# Substitutions in a minibinder against a Sulfitobacter DUF995 protein

Target, a DUF995 domain-containing protein from Sulfitobacter: MKPLIAALLLGAGIASAEPLDTAQAFRDYVGGKTIYFDRGDGRGVTAAESYMEDRRVRWSERDGTCIEGEWFARDGLICFTYENNPDPQCWAVERTSTGIVAVLRNGGFPTRIVESDPGKDAFQCLGPKVGV

Starting minibinder, 93 residues: IGFPSEQEKIIISFFRKVGREWVAENREFAKEAGANPGDEALVGALLQAFKKFLERAVAKDEEIRENHAEPLFRFFEDNLPSVAEYLAELAAQ

Co-folded model of the target and the binder:
């Protein structure tokens, strides 16, 4: 029996959460969007992920980081590989009333990342440029 | 979806090390909190006890103290559910 503790703490009573645990469910929510994240490090919204055709993604950070990758669904998780780190990162993803919440399942610590509104400070990288 | 910075990797590695050390001596406490995740007072007490141990561990590690202490404690406060889940997972194994 495995403890499933983190999903039950400090939420509004019966939270309206819907798993995004298949490629179709995840694509239906994220497709064509740029989603901004609070990475839980006290720096607010510092990251964004743009979801493009063919399961491609572009990860942007406020510091100018711009990294491309792709996603796929596996065993009820949504997994990501990026150009500078081919090892898949696999997340349990749920949709809530305010966006998505993802919890890392294959990283040795259940890191939590939350979709968050960037407000007036929306950003995303310009994409890969010449001179790589 | 999630791409940790180099600092986040260092912080998480340190949390994993300290968590194993703390649970080795506090297994029953972590087990009880893990069995009762809806008990906010119990989970809060677990996290406060772990935070005190974390403070001492940071004080002993010159690199973490000098270079990562502020973001490490900010990460702790911003990720309480993840920390509680991790300690419970360790106690179960």
């Amino acid at each position: 029996m495995k403890p499933l503790i983190a999903a039950l703490l400090l939420g509004a009573g019966i939270a309206s959460a819907e798993p995004l645990d298949t490629a179709q469910a995840f694509r239906d929510y994220v497709g064509g969007k740029t989603i901004y994240f609070d990475r839980g490090d006290g720096r607010g919204v510092t990251a964004a992920e743009s979801y493009m055709e063919d399961r491609r993604v572009r990860w942007s950070e406020r510091d100018g980081t711009c990294i491309e990758g792709e996603w796929f669904a596996r065993d009820g998780l949504i997994c990501f590989t990026y150009e500078n780190n081919p090892d898949p990162q696999c997340w349990a993803v749920e949709r809530t009333s305010t966006g998505i919440v993802a919890v890392l399942r294959n990283g040795g610590f259940p890191t939590r990342i939350v979709e968050s509104d960037p407000g007036k400070d929306a950003f995303q990288c310009l994409g890969p440029k010449v001179g790589v | 979806i999630g791409f940790p910075s180099e600092q986040e990797k260092i912080i998480i590695s340190f949390f994993r090390k300290v968590g194993r050390e703390w649970v080795a001596e506090n297994r029953e406490f972590a087990k009880e909190a893990g069995a009762n995740p809806g008990d906010e007072a119990l989970v809060g007490a677990l996290l406060q006890a772990f935070k005190k141990f974390l403070e001492r561990a940071v004080a002993k590690d010159e690199e973490i103290r000098e270079n990562h202490a502020e973001p490490l404690f900010r990460f702790f406060e911003d990720n309480l559910p993840s920390v509680a889940e991790y300690l419970a997972e360790l106690a179960a194994q």

The site had two main parts. The binder's N-terminal loop reached into an aromatic pocket on the target's strands, around F37, W59, F80, Y82 and W91. Binder helices 1 and 3 lay against the target loops carrying R39 to G42 and R105 to P110.

All structures and outcomes here are a model's predictions, plausible but untested by experiment. Each mutant was made from, and compared with, the best design so far, called the reference.

## 1. E85D

Binder E85, in helix 3, formed a salt bridge with target R105 and rested against target P110. Predicted affinity fell with aspartate. The mutant could not be placed reliably on the target, so its contacts were unknown, but the shorter side chain may have struggled to reach R105.

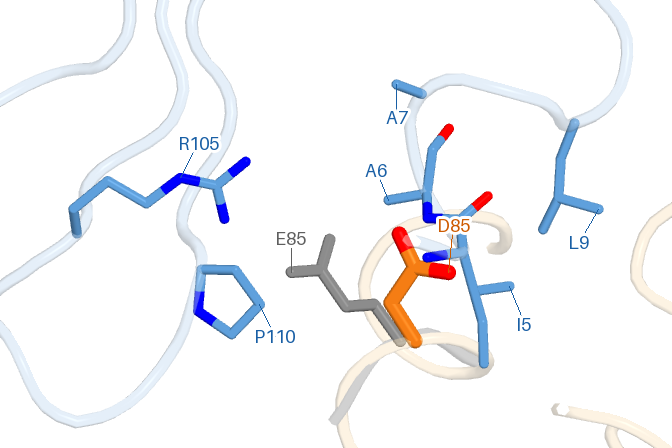
E85D laid onto the reference pose, with the old side chain gray, the new one orange and target residues, including R105 and P110, blue. Each close-up shows one of several predicted models, with close polar atoms joined by dashes; the text follows the consensus of the predictions, so the two can differ.

## 2. N79Q

Binder N79, in helix 3, only grazed target G40 and R112. With glutamine, predicted affinity was far higher, and this mutant became the reference. Q79 lay against target R112 and hydrogen-bonded to its backbone. The extra methylene probably brought the amide within bonding distance.

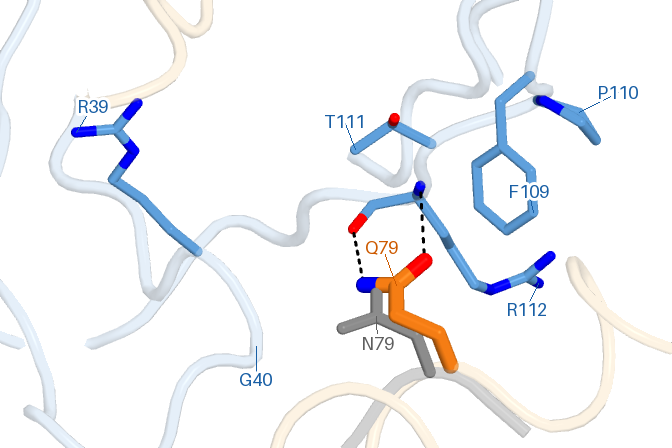
N79Q among target R39, G40, T111 and R112.

## 3. R74P and E85D

In binder helix 3, R74 touched target D41 and sat near the like-charged target R43, while E85 contacted target I5 and P110 and paired with R105. Computed binding went down. Both new residues only brushed the target, and the salt bridge was gone. E85D had already been unfavorable alone; proline may also have strained the helix, but its share was not isolated.

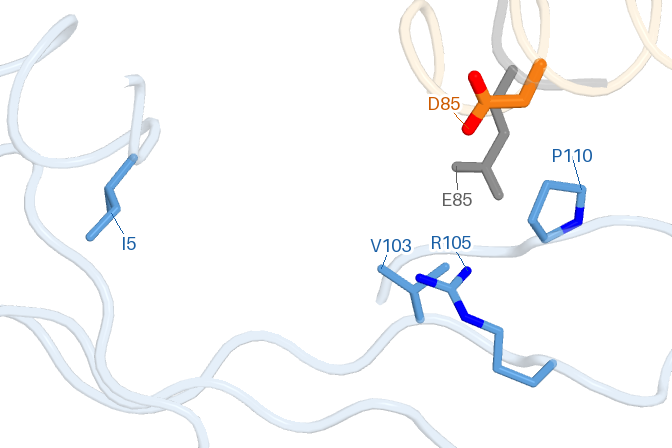
E85D beside target I5, V103, R105 and P110.

## 4. Q79D

Aspartate replaced binder Q79, which lay against target R112 and hydrogen-bonded to its backbone. Predicted affinity fell steeply. No dependable bound arrangement emerged. Aspartate is shorter and its charged side chain cannot donate a hydrogen bond, either of which could explain the loss.

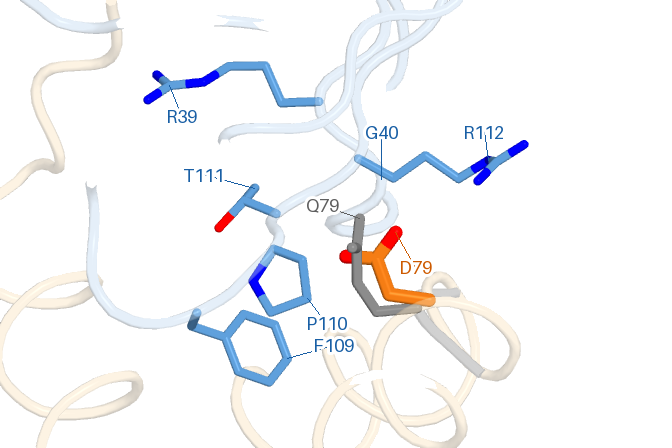
Q79D laid onto the reference pose, near target R39, G40 and R112.

## 5. I1W and R16M

Binder I1 sat in the pocket against target F37, F80, W91, A102 and I113. Binder R16, in helix 1, touched target G108 and F109 and hydrogen-bonded to the G108 backbone. Predicted affinity rose, and both substitutions were carried forward.

W1 additionally reached target F26, W59 and V93 and hydrogen-bonded to E49 and Y51. M16 kept the packing of arginine without its hydrogen bond. A fuller pocket or a nonpolar neighbor for target F109 could have helped, but this mutant did not separate the two.

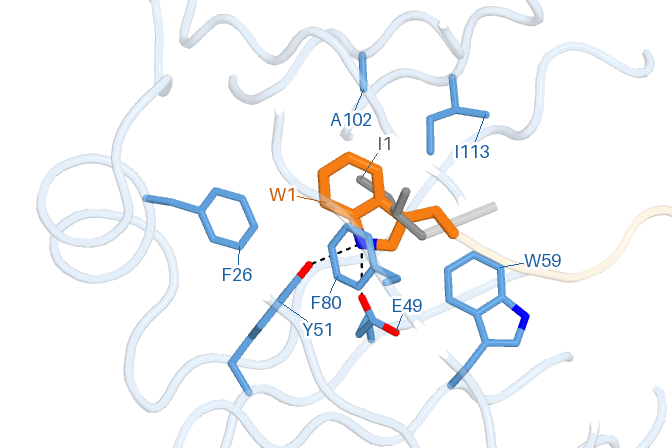
I1W surrounded by target F26, E49, Y51, W59 and F80.

## 6. W1Y and P4W

In the binder's N-terminal loop, W1 filled the pocket and P4 lightly touched target R39. The pair of substitutions lowered predicted affinity. Y1 packed against only target W59 and W91, while W4 met target T111. Poorer pocket contact or the loss of proline's rigidity may have been responsible.

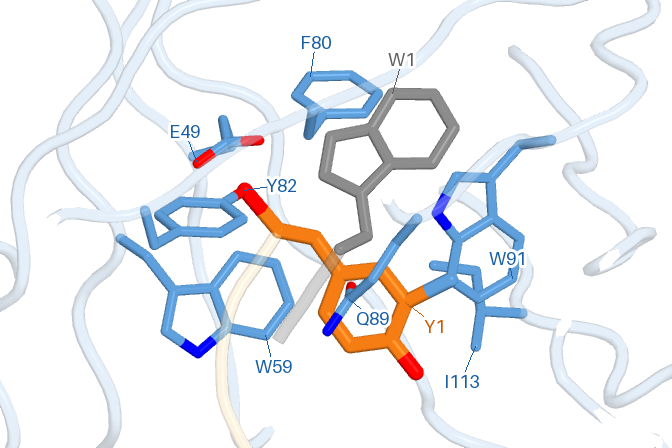
W1Y with target E49, W59, Y82 and W91.

## 7. I12D

Binder I12, in helix 1, made only glancing contact with target F109 and T111. Computed binding went down sharply with aspartate. D12 found no lasting partner, and binder F3 lost its backbone hydrogen bond to target R39. Placing a charge in a nonpolar environment probably cost more than the light contacts of isoleucine suggested.

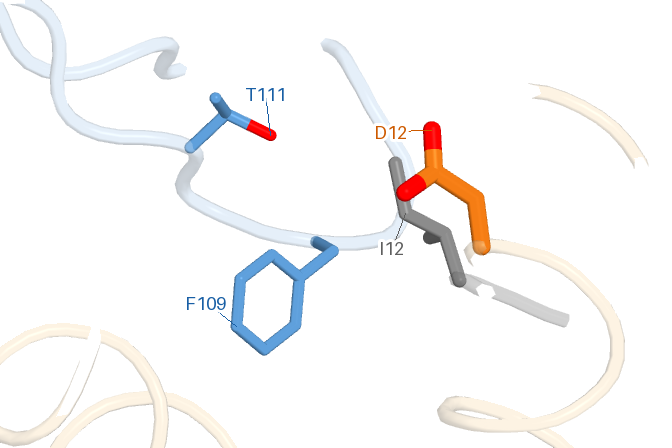
I12D next to target F109 and T111.

## 8. G2M and F3M

Binder G2 and F3 made backbone hydrogen bonds to target Q89 and R39, respectively, and F3 touched target I67, Y82 and N85. Predicted affinity was essentially unchanged, so the reference stayed. M2 contacted target W91 and T111, and M3 contacted target W59, I67 and Y82. The added packing may have offset the loss of the ring and the R39 bond.

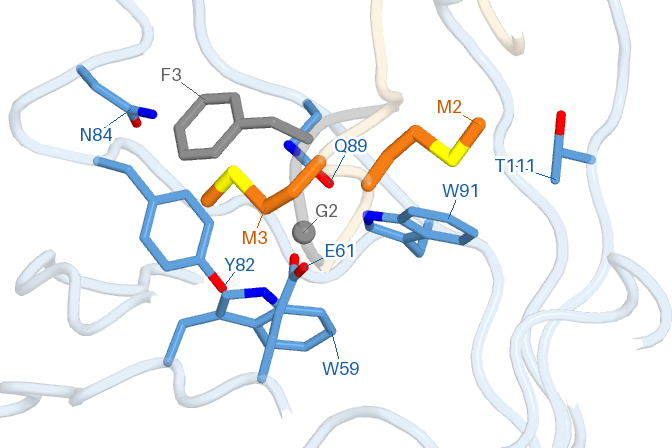
G2M and F3M with target W59, Y82, Q89, W91 and T111.

## 9. D78G

Binder D78, in helix 3, touched target G40 and hydrogen-bonded to the G42 backbone, but lay close to the acidic target D38. Computed binding went up, and G78 was retained. Glycine itself scarcely met the target, but binder Q79 gained a hydrogen bond to the backbone of target R39, and binder P81 settled against target R112. Removing charge repulsion and bulk probably let the helix sit better.

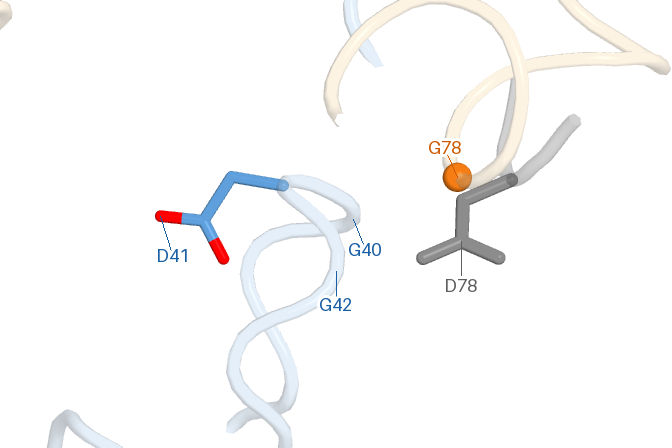
D78G beside target G40, D41 and G42.

## 10. Q79D

Binder Q79 now hydrogen-bonded to the backbones of target R39, G40 and R112. With aspartate, predicted affinity was again far lower. D79 made none of those bonds and only skimmed both target loops, supporting the inference that this position needed a hydrogen-bond donor with enough reach.

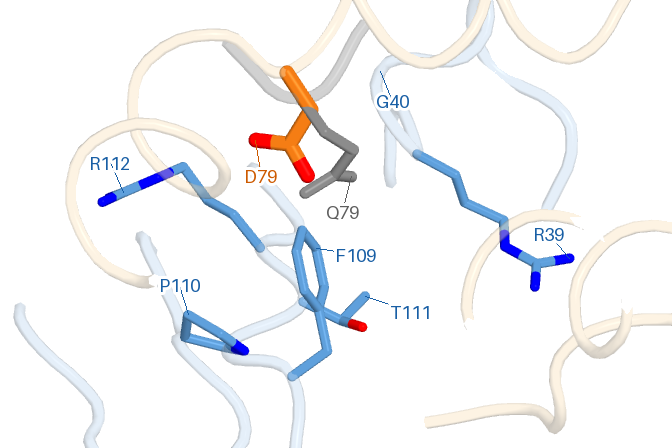
Q79D among target R39, G40, F109, T111 and R112.

## 11. W1I

Isoleucine replaced binder W1, which contacted much of the pocket and hydrogen-bonded to target E49 and Y51. Computed binding held about level, and the reference kept W1. I1 touched target F80, W91 and I113, with backbone hydrogen bonds to E49 and Y82. Tryptophan's broader contacts thus seemed to add little, hinting that R16M had mattered in mutant 5.

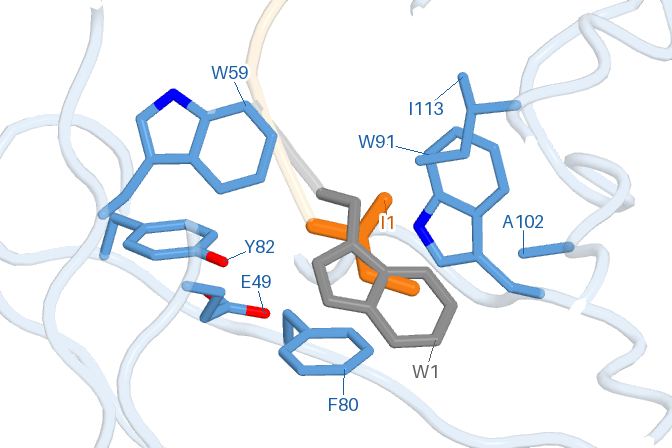
W1I with target E49, F80, Y82, W91 and I113.

## 12. F3P

Binder F3 rested against target I67, Y82 and N85. Proline left predicted affinity about where it was and was not adopted here. P3 still touched target I67 and Y82, although binder W1 and G2 lost their backbone hydrogen bonds to target Q89. An aromatic ring appeared unnecessary at this position.

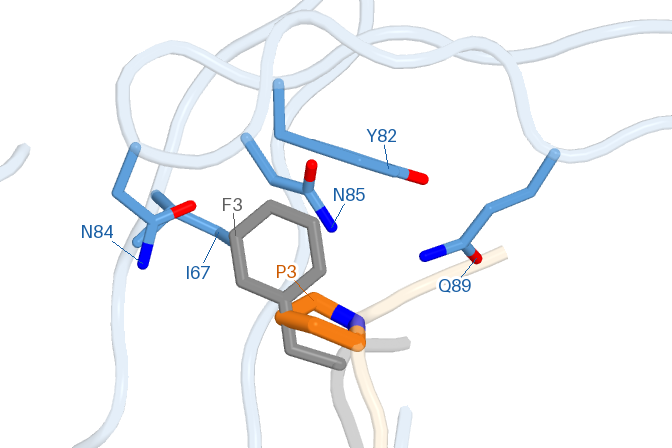
F3P near target I67, Y82, N85 and Q89.

## 13. W1I and F3P

The previous two substitutions were combined, replacing binder W1 in the pocket and binder F3 against target I67, Y82 and N85. Together they raised predicted affinity, giving a new reference.

Backbone hydrogen bonds now linked binder I1 to target E49 and Y82, binder G2 to target Y82, and binder P3 to target R39. Since neither substitution had helped alone, the smaller pocket residue and the stiffer proline probably worked together to align the loop's backbone.

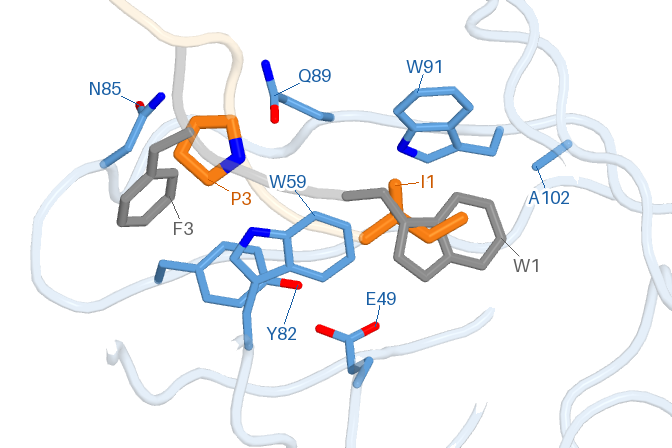
W1I and F3P with target E49, W59, Y82, N85 and W91.

## 14. I1V and F15L

Binder I1 touched target F37, W59, F80, W91 and I113, whereas binder F15, in helix 1, had no persistent target contact. Computed binding hardly moved, and the reference stood. V1 kept the backbone hydrogen bonds but lost target F37 and F80, while L15 reached target F109. The changes may each have been neutral or may have cancelled.

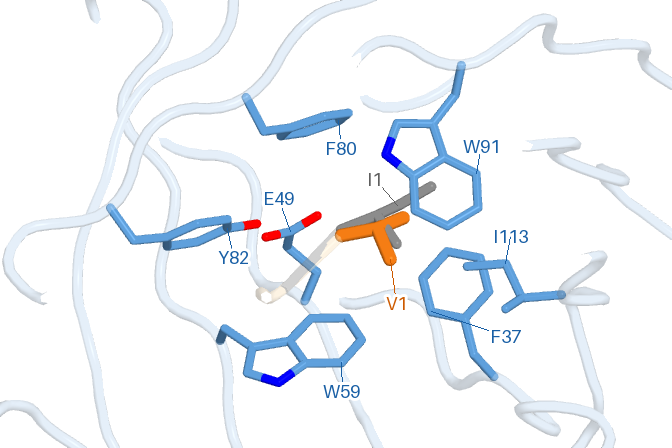
I1V among target F37, W59, F80, W91 and I113.

## 15. V83K

Binder V83, in helix 3, lay against target F109. Predicted affinity fell a long way with lysine. K83 retained only faint contact with the ring. As with I12D, the likely cause was a charge introduced into the nonpolar cluster around F109.

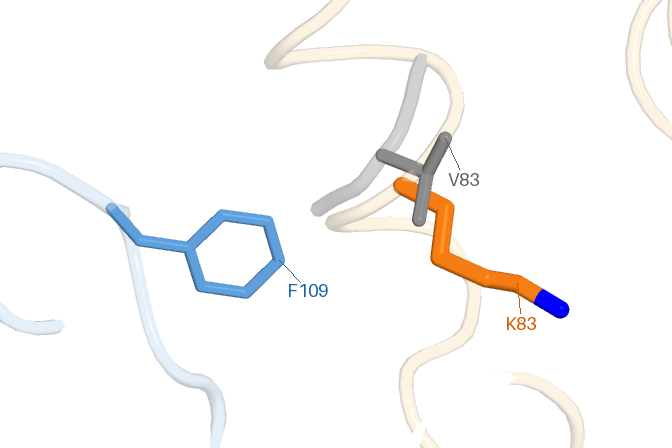
V83K beside target F109.

## 16. I1M and E89Q

Binder I1 occupied the pocket, and binder E89, in helix 3, had no stable partner on the target. Predicted affinity stayed much the same, and neither substitution was kept. M1 extended to target F26, V93 and A102, while the new glutamine grazed target G108 and P110. Again, reaching more of the pocket brought no evident benefit.

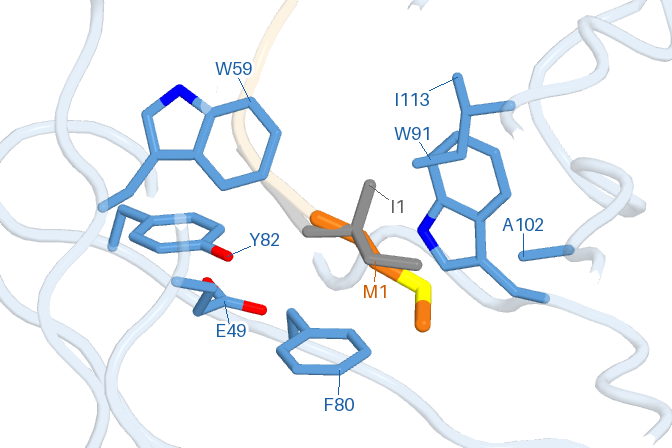
I1M with target W59, F80, W91, A102 and I113.

## 17. F15K

Lysine replaced binder F15, which made no sustained contact with the target. There was no appreciable change in computed binding, and the reference remained. K15 leaned on target F109, while binder F75 lost its contact with that ring. This position may have been peripheral enough for lysine to pack with its methylenes and leave its charge in water.

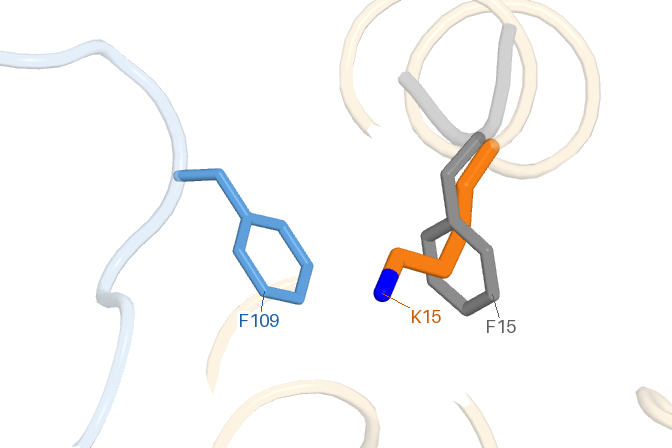
F15K next to target F109.

## The final design

Mutant 13 was the best overall, with far higher predicted affinity than the start and a confidently modelled interface. It carried F3P, R16M, D78G and N79Q.

Final sequence: IGPPSEQEKIIISFFMKVGREWVAENREFAKEAGANPGDEALVGALLQAFKKFLERAVAKDEEIRENHAEPLFRFFEGQLPSVAEYLAELAAQ

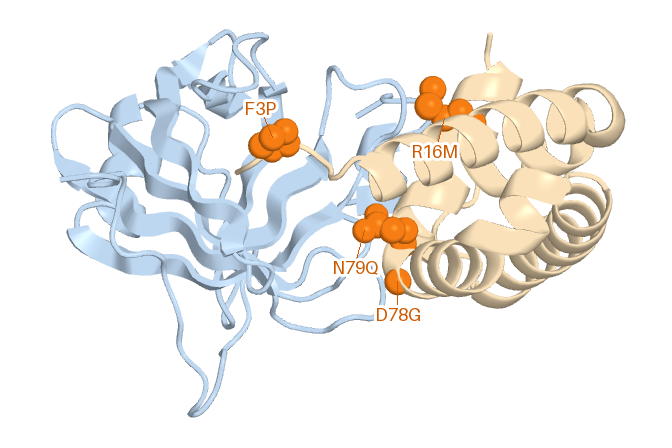
The final complex, with the target pale blue, the binder pale orange and the side chains that differ from the start as orange spheres.

## What this target wants from a binder

The predictions favored a hydrophobic residue at binder position 1, in a loop whose backbone could hydrogen-bond to target E49, Y82 and R39. Isoleucine paired with proline at position 3 served well, and larger pocket residues offered no clear advantage.

Around target F109, they favored a largely nonpolar surface, supplied by binder I12, M16, F75, V83 and Y86. Aspartate at 12 or lysine at 83 greatly lowered predicted affinity, although position 15 tolerated lysine.

Along binder helix 3, the model preferred glutamine at 79 to reach the backbones of both target loops, glycine over aspartate at 78 near target D38, and glutamate at 85 to pair with target R105. It argued against shortening the side chains at 79 and 85, and above all against aspartate at 79.